The surface that the binder covers on the N-terminal domain of an IS110-like transposase from Cytophagales is built from helices and neighbouring loops. Leucine, proline and aromatic side chains form a nonpolar patch, with acidic and basic residues around it. The binder, an 81-residue miniprotein, meets this surface with its second and third helices and the loop between them.

The target sequence is: MSITTLLKYVVGIDIAKDSFVACFGSLDAHQRVRSSKPATFANDLPGFAALLRWVTAQCTATAPLWFVVEATGVYYEELAYFLADQQQQLSVLLPNKVKHFAQSTEQKSKTDQLDARLLCRLGLERALPAWAPPTPALRRLRVLERERQVPPSRGHG

The starting binder is: MSRFERAEERALREAGPPSPEMARFYRDLETFDRMRERFGETGRYRRSRRRYIAEARRLARSGPPPDRAHARAILREFAAQ

The predicted pose of the binder on its target:
């Protein structure tokens, strides 16, 4: 029988305009990675709620849970705020960081495919910084700056 | 008090407490209103609204009797928008 302790769970999310794909994975104390078949959800509030139910159903043991998404355009923002509102831990990664990780794995040539499995693996293998929503005052400042110039850098996450 | 909290109070008086499924739906609706406050009535908001209305209609047809009353109260709030 295994005496394996789970170290963490990760959900990698490949987000698009109208939908997103999620991959659920876990890492144990023996450095073994397990991952689910990806699942697809609508990029809207019912889809976000469905994502959380799907994730929760798979967290059968107590361990930290972390979400990982790539900052491709602005399509991740509503999901990111939803997850923060639900007190979930999230990392939002720049595309070049994801591309670099893909090149360092056996899944090379994935520059044309940044899928949920890769983001899940990245979160399982790396310690990633937490994304936090901007404060109301900081958000107001960014709105004023946007009216004078190109978008604020905080929005790239 | 949010519009869906008012709906819950009315349906509670009329038909009693909601099921666990309906209670989760109320929490989803609370988040839906908060996201409107944060992002406005975006395309995703409008799609979410349509989907929540469809879910409420389903519950009004086929849910347990208390949940049917709660779903009707929710639909009334959507119609009053």
């Amino acid at each position: 029988m295994s005496i394996t302790t789970l170290l963490k769970y990760v959900v990698g999310i490949d987000i698009a305009k109208d939908s997103f794909v999620a991959c659920f994975g876990s890492l144990d104390a023996h450095q073994r990675v397990r991952s689910s078949k990806p699942a697809t959800f609508a990029n809207d509030l019912p889809g976000f709620a469905a994502l959380l139910r799907w994730v929760t159903a798979q967290c059968t043991a107590t361990a930290p849970l972390w979400f990982v998404v790539e900052a491709t355009g602005v399509y991740y923002e509503e999901l990111a705020y939803f997850l923060a509102d639900q007190q979930q831990q999230l990392s939002v990664l720049l595309p070049n960081k994801v591309k670099h990780f893909a090149q360092s794995t056996e899944q090379k040539s994935k520059t044309d495919q940044l899928d949920a499995r890769l983001l899940c693996r990245l979160g399982l293998e790396r310690a990633l910084p937490a994304w936090a929503p901007p404060t109301p005052a900081l958000r107001r400042l960014r709105v004023l700056e946007r009216e004078r110039q190109v978008p604020p850098s905080r929005g790239h996450g | 008090m949010s519009r869906f909290e008012r709906a819950e109070e009315r349906a509670l008086r009329e038909a009693g407490p909601p099921s666990p499924e309906m209670a989760r739906f109320y929490r989803d609706l609370e988040t839906f209103d908060r996201m409107r406050e944060r992002f406005g009535e975006t395309g995703r908001y409008r799609r979410s609204r349509r989907r929540y209305i469809a879910e409420a209609r389903r519950l009004a047809r086929s849910g347990p009797p208390p949940d049917r009353a709660h779903a009707r109260a929710i639909l009334r709030e959507f119609a009053a928008q």

Every structure and every effect on binding described here comes from computation, and none has been measured. Each mutant is compared with the template, the best design up to that point, which at first is the starting binder.

The first mutant carries F39T, in binder helix 2, where the phenylalanine rests against the target's E77, E78 and Y81. It ranks far worse, and the model can no longer place the binder reliably. Threonine is short and branched, and probably cannot cover the surface that the ring reaches.

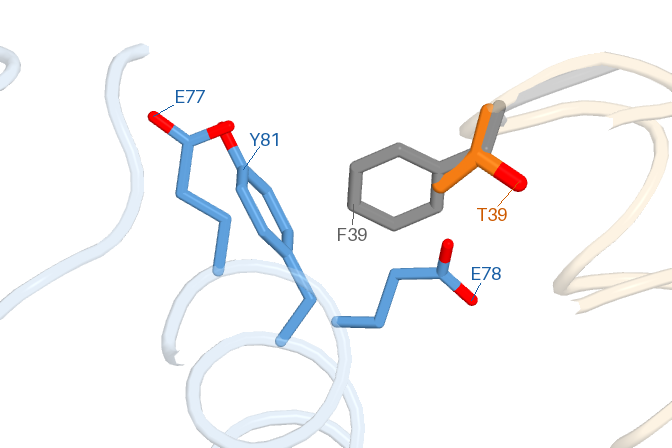
F39T overlaid on the template's pose near target E77, E78 and Y81, with the old side chain in gray, the new one in orange and target residues in blue. In every panel, a dashed line is a polar contact in that particular model; the text goes by what most predictions agree on, which may be fewer bonds.

One turn earlier in the same helix, M35H replaces a methionine that lies against target L45, E78 and Y81. The modelled interaction gets much weaker. The histidine keeps those neighbours, adds F82 and forms a hydrogen bond to the backbone of E78, so the contacts alone do not explain the loss. A rigid, polar ring may be a poor substitute for a flexible, nonpolar chain in this largely hydrophobic spot.

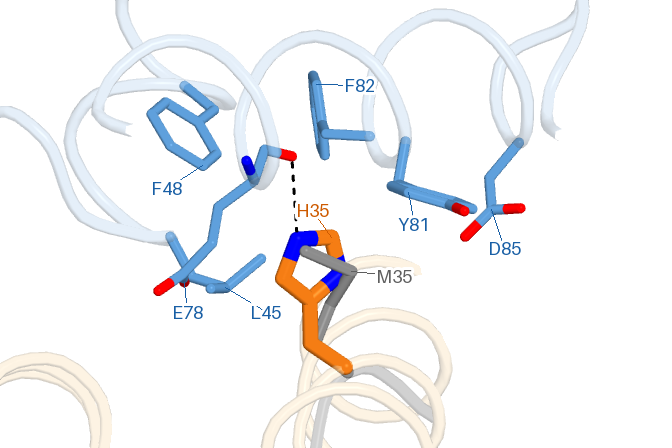
M35H among target L45, E78, Y81 and F82.

In binder helix 3, S48 makes a hydrogen bond to the backbone of target L45. With S48K, the design ranks far worse and has no dependable docked arrangement. A serine that reaches the target's main chain must sit very close to it, which likely leaves little room for a long, charged lysine.

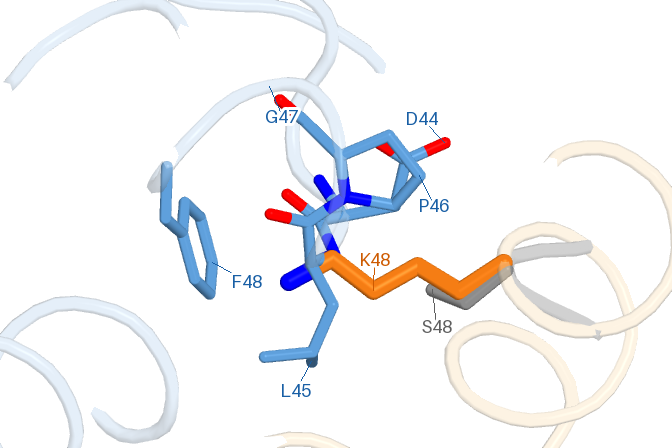
S48K superimposed on the template's pose, beside target D44, L45 and P46.

The change F39I puts an aliphatic side chain in place of the binder's ring next to target E77, E78 and Y81. This mutant ranks far below the template, and its position on the target becomes uncertain. Isoleucine is hydrophobic, so nonpolar character alone seems insufficient. Like threonine, it branches close to the backbone and lacks the reach and flat face of an aromatic residue.

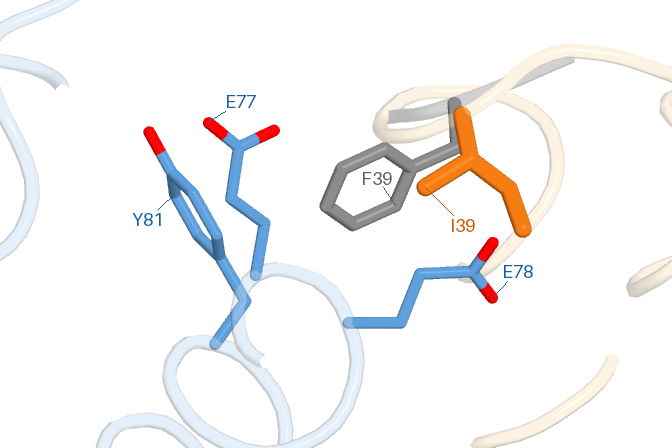
F39I overlaid on the template's pose, with target E77, E78 and Y81.

R27A shortens an arginine of binder helix 2 that has no lasting contact with the target. The mutant ranks better and becomes the template. The alanine makes no steady contact either, so the interface offers no direct explanation. Alanine favors helices, and removing a positive charge from this arginine-rich binder may also help, but both ideas are conjecture.

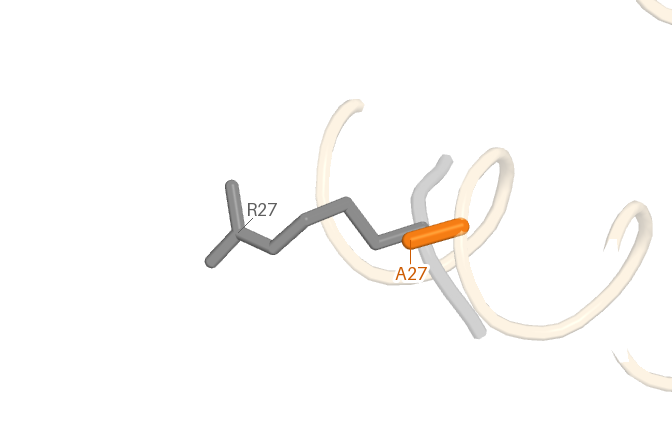
R27A, with no target residue near enough to be drawn.

On the template that now contains A27, S48F exchanges the serine bonded to the backbone of target L45 for a phenylalanine. The modelled interaction becomes far weaker, and no trustworthy complex emerges. Lysine and phenylalanine differ greatly in chemistry, but both are large and both lack the serine hydroxyl. Crowding, loss of the hydrogen bond, or the two together could account for these results.

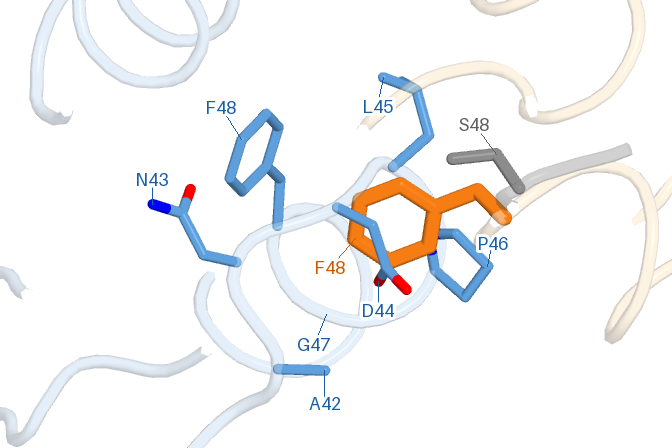
S48F placed on the template's pose, near target N43, D44, L45 and P46.

Binder D28, in helix 2, forms a salt bridge with target R53, and D28N swaps its carboxylate for a neutral amide. The result ranks far worse. The asparagine only grazes target A49, and the salt bridge is gone. Because the two side chains are nearly the same size and shape, the comparison points to the negative charge as the important feature.

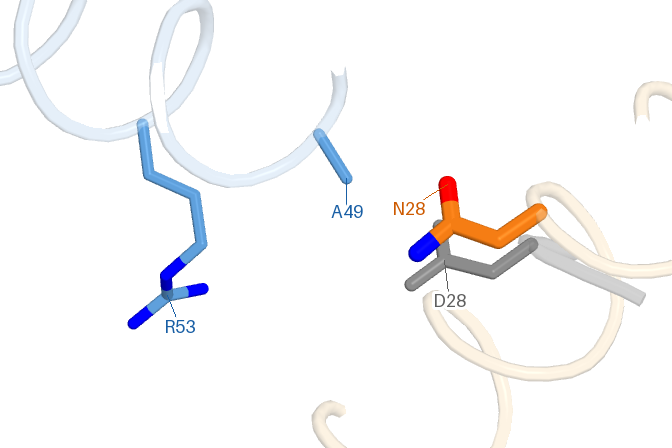
D28N beside target A49 and R53.

F39Y adds a hydroxyl to the binder's ring that contacts target E77, E78 and Y81. The modelled interaction gets stronger, and the change joins R27A in the template. The tyrosine stays on Y81 and now lies against target R139, giving up E77 and E78.

Its neighbours on the binder adjust as well. M35 trades target E78 for D85 and R38 leaves Y81, while T42 settles against E78 and the backbone of G43 gains a hydrogen bond to that same glutamate. Tyrosine preserves the aromatic ring missing from the threonine and isoleucine mutants, and its polar tip plausibly suits the edge of the patch near an arginine. The gain may also owe something to the rearrangement around it.

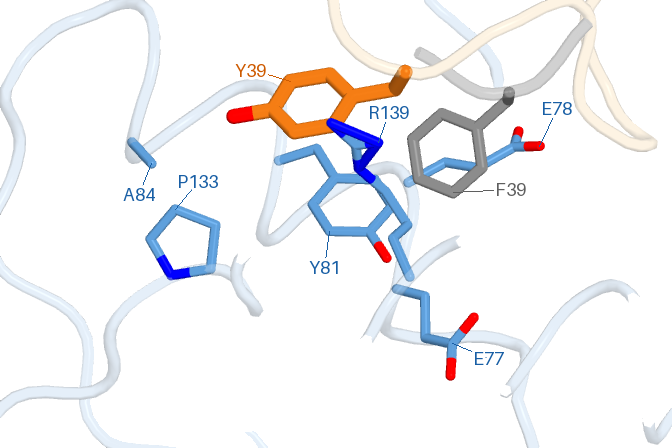
F39Y with target E77, E78, Y81 and R139.

The next change, R34N, falls on an arginine of binder helix 2 that leans on target D85 and forms a salt bridge with it. This design ranks worse than the template. Asparagine has no sustained contact with the target, and the backbone hydrogen bond from binder G43 to target E78 also disappears. The short, neutral side chain apparently supplies neither the reach nor the charge needed to engage D85.

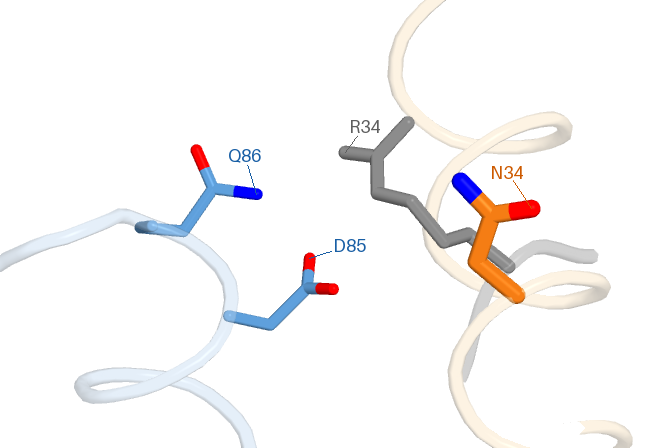
R34N near target D85 and Q86.

D28E lengthens the binder's acidic partner for target R53 by one methylene group. The modelled interaction gets weaker, although the glutamate retains the salt bridge and also touches target A49. Elsewhere, binder G43 and R44 lose their backbone hydrogen bonds to target E78, and binder S48 no longer presses against L45. The longer side chain may shift the binder slightly as it pairs with R53. Keeping the charge costs less than removing it did, but length seems to matter too.

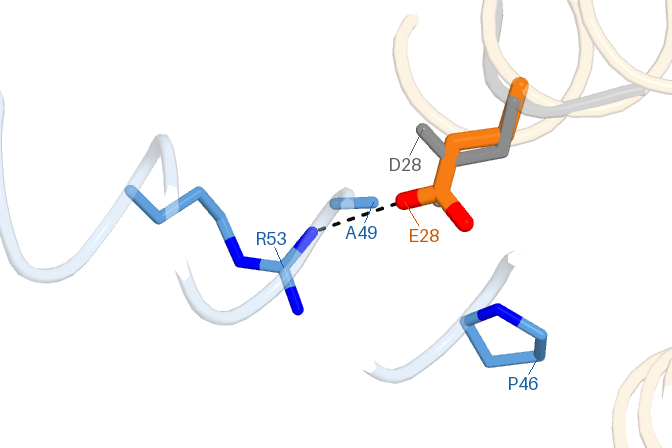
D28E with target P46, A49 and R53.

In the current template, binder M35 sits among target L45, Y81, F82 and D85. The M35I mutant ranks far worse, with no binding mode that the model can settle on. Isoleucine is about as large as methionine and is also nonpolar, which suggests a problem of shape. Its bulk lies near the backbone, whereas the unbranched methionine can extend between the target's side chains.

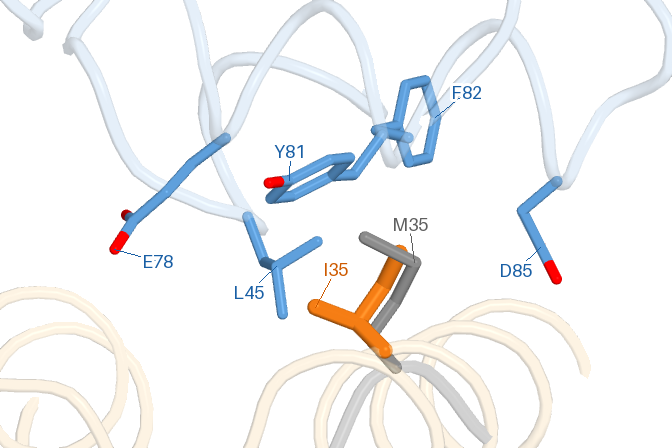
M35I superimposed on the template's pose, among target L45, Y81, F82 and D85.

R51Q alters an arginine in binder helix 3 that lies across target D44 and P46 and makes a salt bridge with D44. Here the ranking is far worse, and the predicted placement of the binder is unreliable. Glutamine can form hydrogen bonds, but it is shorter and uncharged. The arginine probably serves two purposes, covering the proline with its long chain while pairing with the aspartate at its tip.

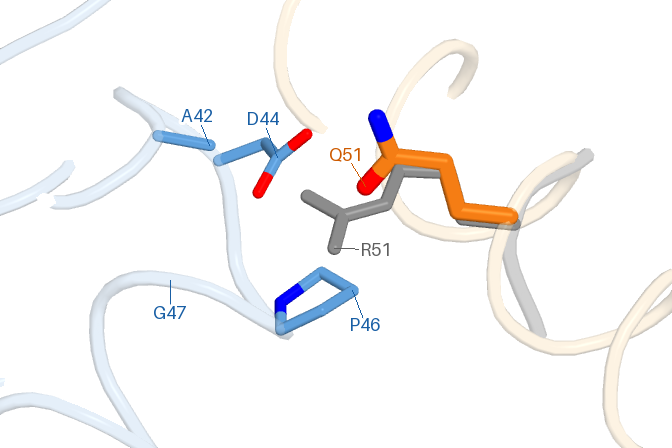
R51Q overlaid on the template's pose, near target D44 and P46.

In the loop between the two binder helices, T42 touches target E78 and forms a hydrogen bond with it. T42N ranks about the same, and the template keeps its threonine. Asparagine preserves the hydrogen bond, although the close packing and the neighbouring backbone bond from binder G43 are lost. A small polar residue able to bond to E78 seems adequate. The result also suggests that losing the G43 bond is not enough to explain the declines with R34N and D28E.

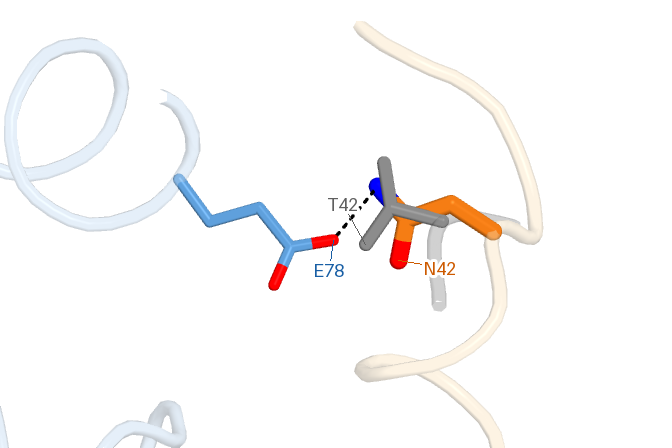
T42N next to target E78.

M35F introduces an aromatic ring where the binder's methionine meets target L45, Y81, F82 and D85. The modelled interaction is weaker. Phenylalanine still contacts L45, Y81 and F82, and touches E78 instead of D85. The penalty is smaller than those seen with histidine and isoleucine, perhaps because the ring offers both nonpolar surface and reach. It may nevertheless be too rigid to fit as closely as methionine.

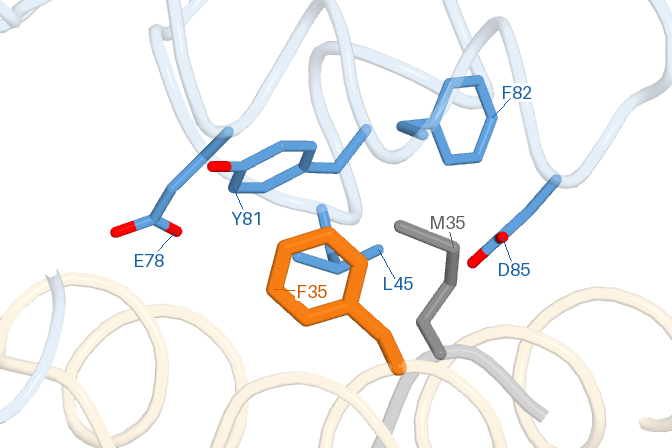
M35F surrounded by target L45, E78, Y81, F82 and D85.

With D28Y, a tyrosine takes the place of the binder aspartate paired with target R53. The mutant ranks far worse and yields no convincing docked structure. An aromatic ring can lie against an arginine, as Y39 does with target R139, but here it evidently fails to make up for the lost charge. Its bulk may be a further obstacle.

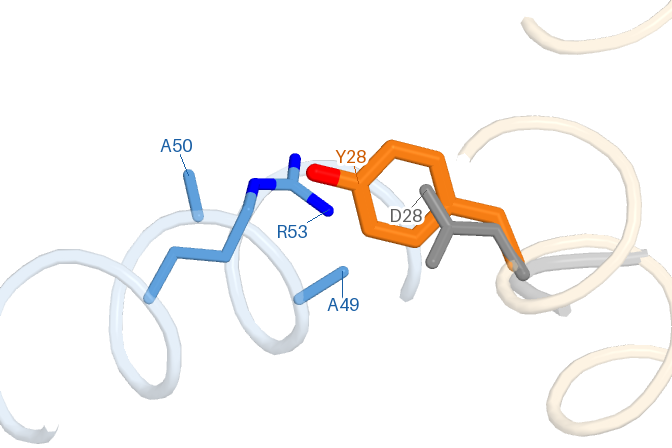
D28Y placed on the template's pose, beside target A49, A50 and R53.

Y52F removes the hydroxyl from a tyrosine in binder helix 3 that rests on target L45 and P46. The modelled interaction weakens greatly, and the binder's orientation is left in doubt. The known contacts do not account for this, since the ring remains and the tyrosine shows no hydrogen bond to the target. The hydroxyl might support the binder's own structure or favor a partly exposed position. A chemically conservative change can thus have a large predicted effect.

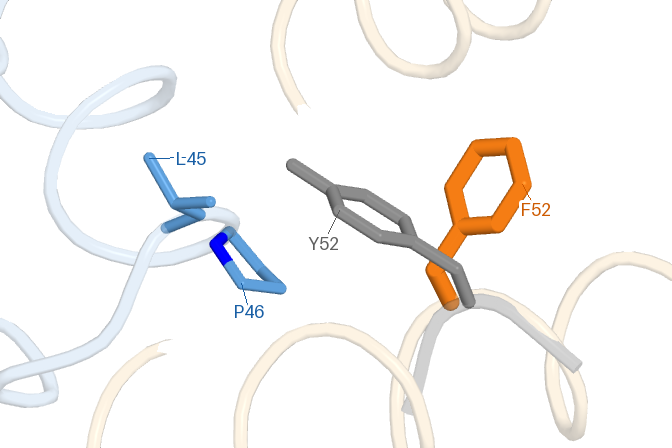
Y52F superimposed on the template's pose, with target L45 and P46.

D28I puts a branched hydrocarbon where the binder's aspartate forms its salt bridge to target R53. It ranks far worse than the template, and the model finds no secure way to dock it. The likely cause is shared with asparagine and tyrosine, as none of these residues offers R53 a negative charge.

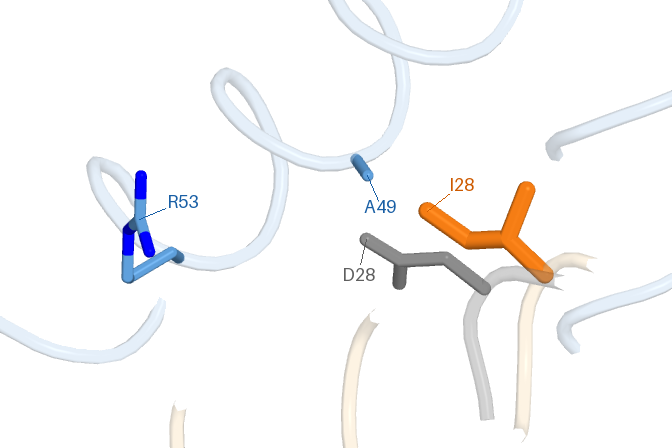
D28I overlaid on the template's pose, near target A49 and R53.

The best design overall is therefore R27A/F39Y. It ranks far better than the starting binder, and its interface is predicted with confidence.

Its sequence is: MSRFERAEERALREAGPPSPEMARFYADLETFDRMRERYGETGRYRRSRRRYIAEARRLARSGPPPDRAHARAILREFAAQ

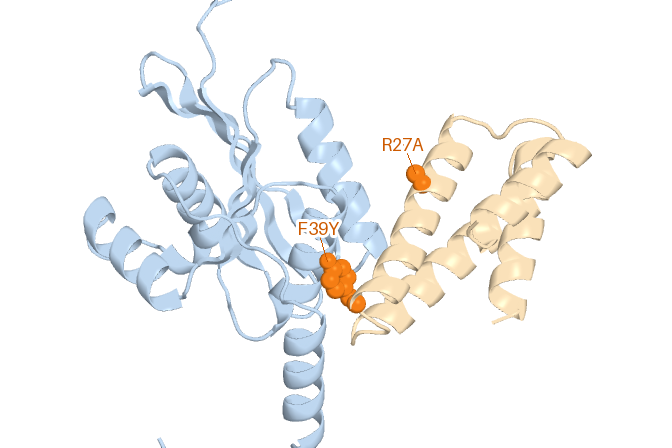
The whole final complex, with the target in pale blue, the binder in pale orange and the side chains that differ from the start as orange spheres.

The predictions favor a binder that covers the target's L45, P46, Y81 and F82 with carefully matched shapes. Binder position 35 does best with flexible methionine, ahead of histidine, isoleucine and phenylalanine. Position 39 calls for an aromatic ring, preferably a tyrosine lying against target Y81 and R139, and fares badly with short, branched residues. Position 52 favors tyrosine with its hydroxyl intact, and position 48 favors the small serine next to the backbone of L45 over bulky replacements.

Around this patch, the predictions favor complementary charges of suitable length: aspartate at binder position 28 for target R53, arginine at 51 for target D44, and arginine at 34 for target D85. Neutral substitutes are best avoided at all three. Binder T31, F32, R38, R44 and R47 also contact the target in the final model, but their preferences are untested. Position 42 accepts threonine or asparagine as a hydrogen-bond partner for target E78, and position 27, which has no steady contact with the target, ranks better with alanine than with arginine.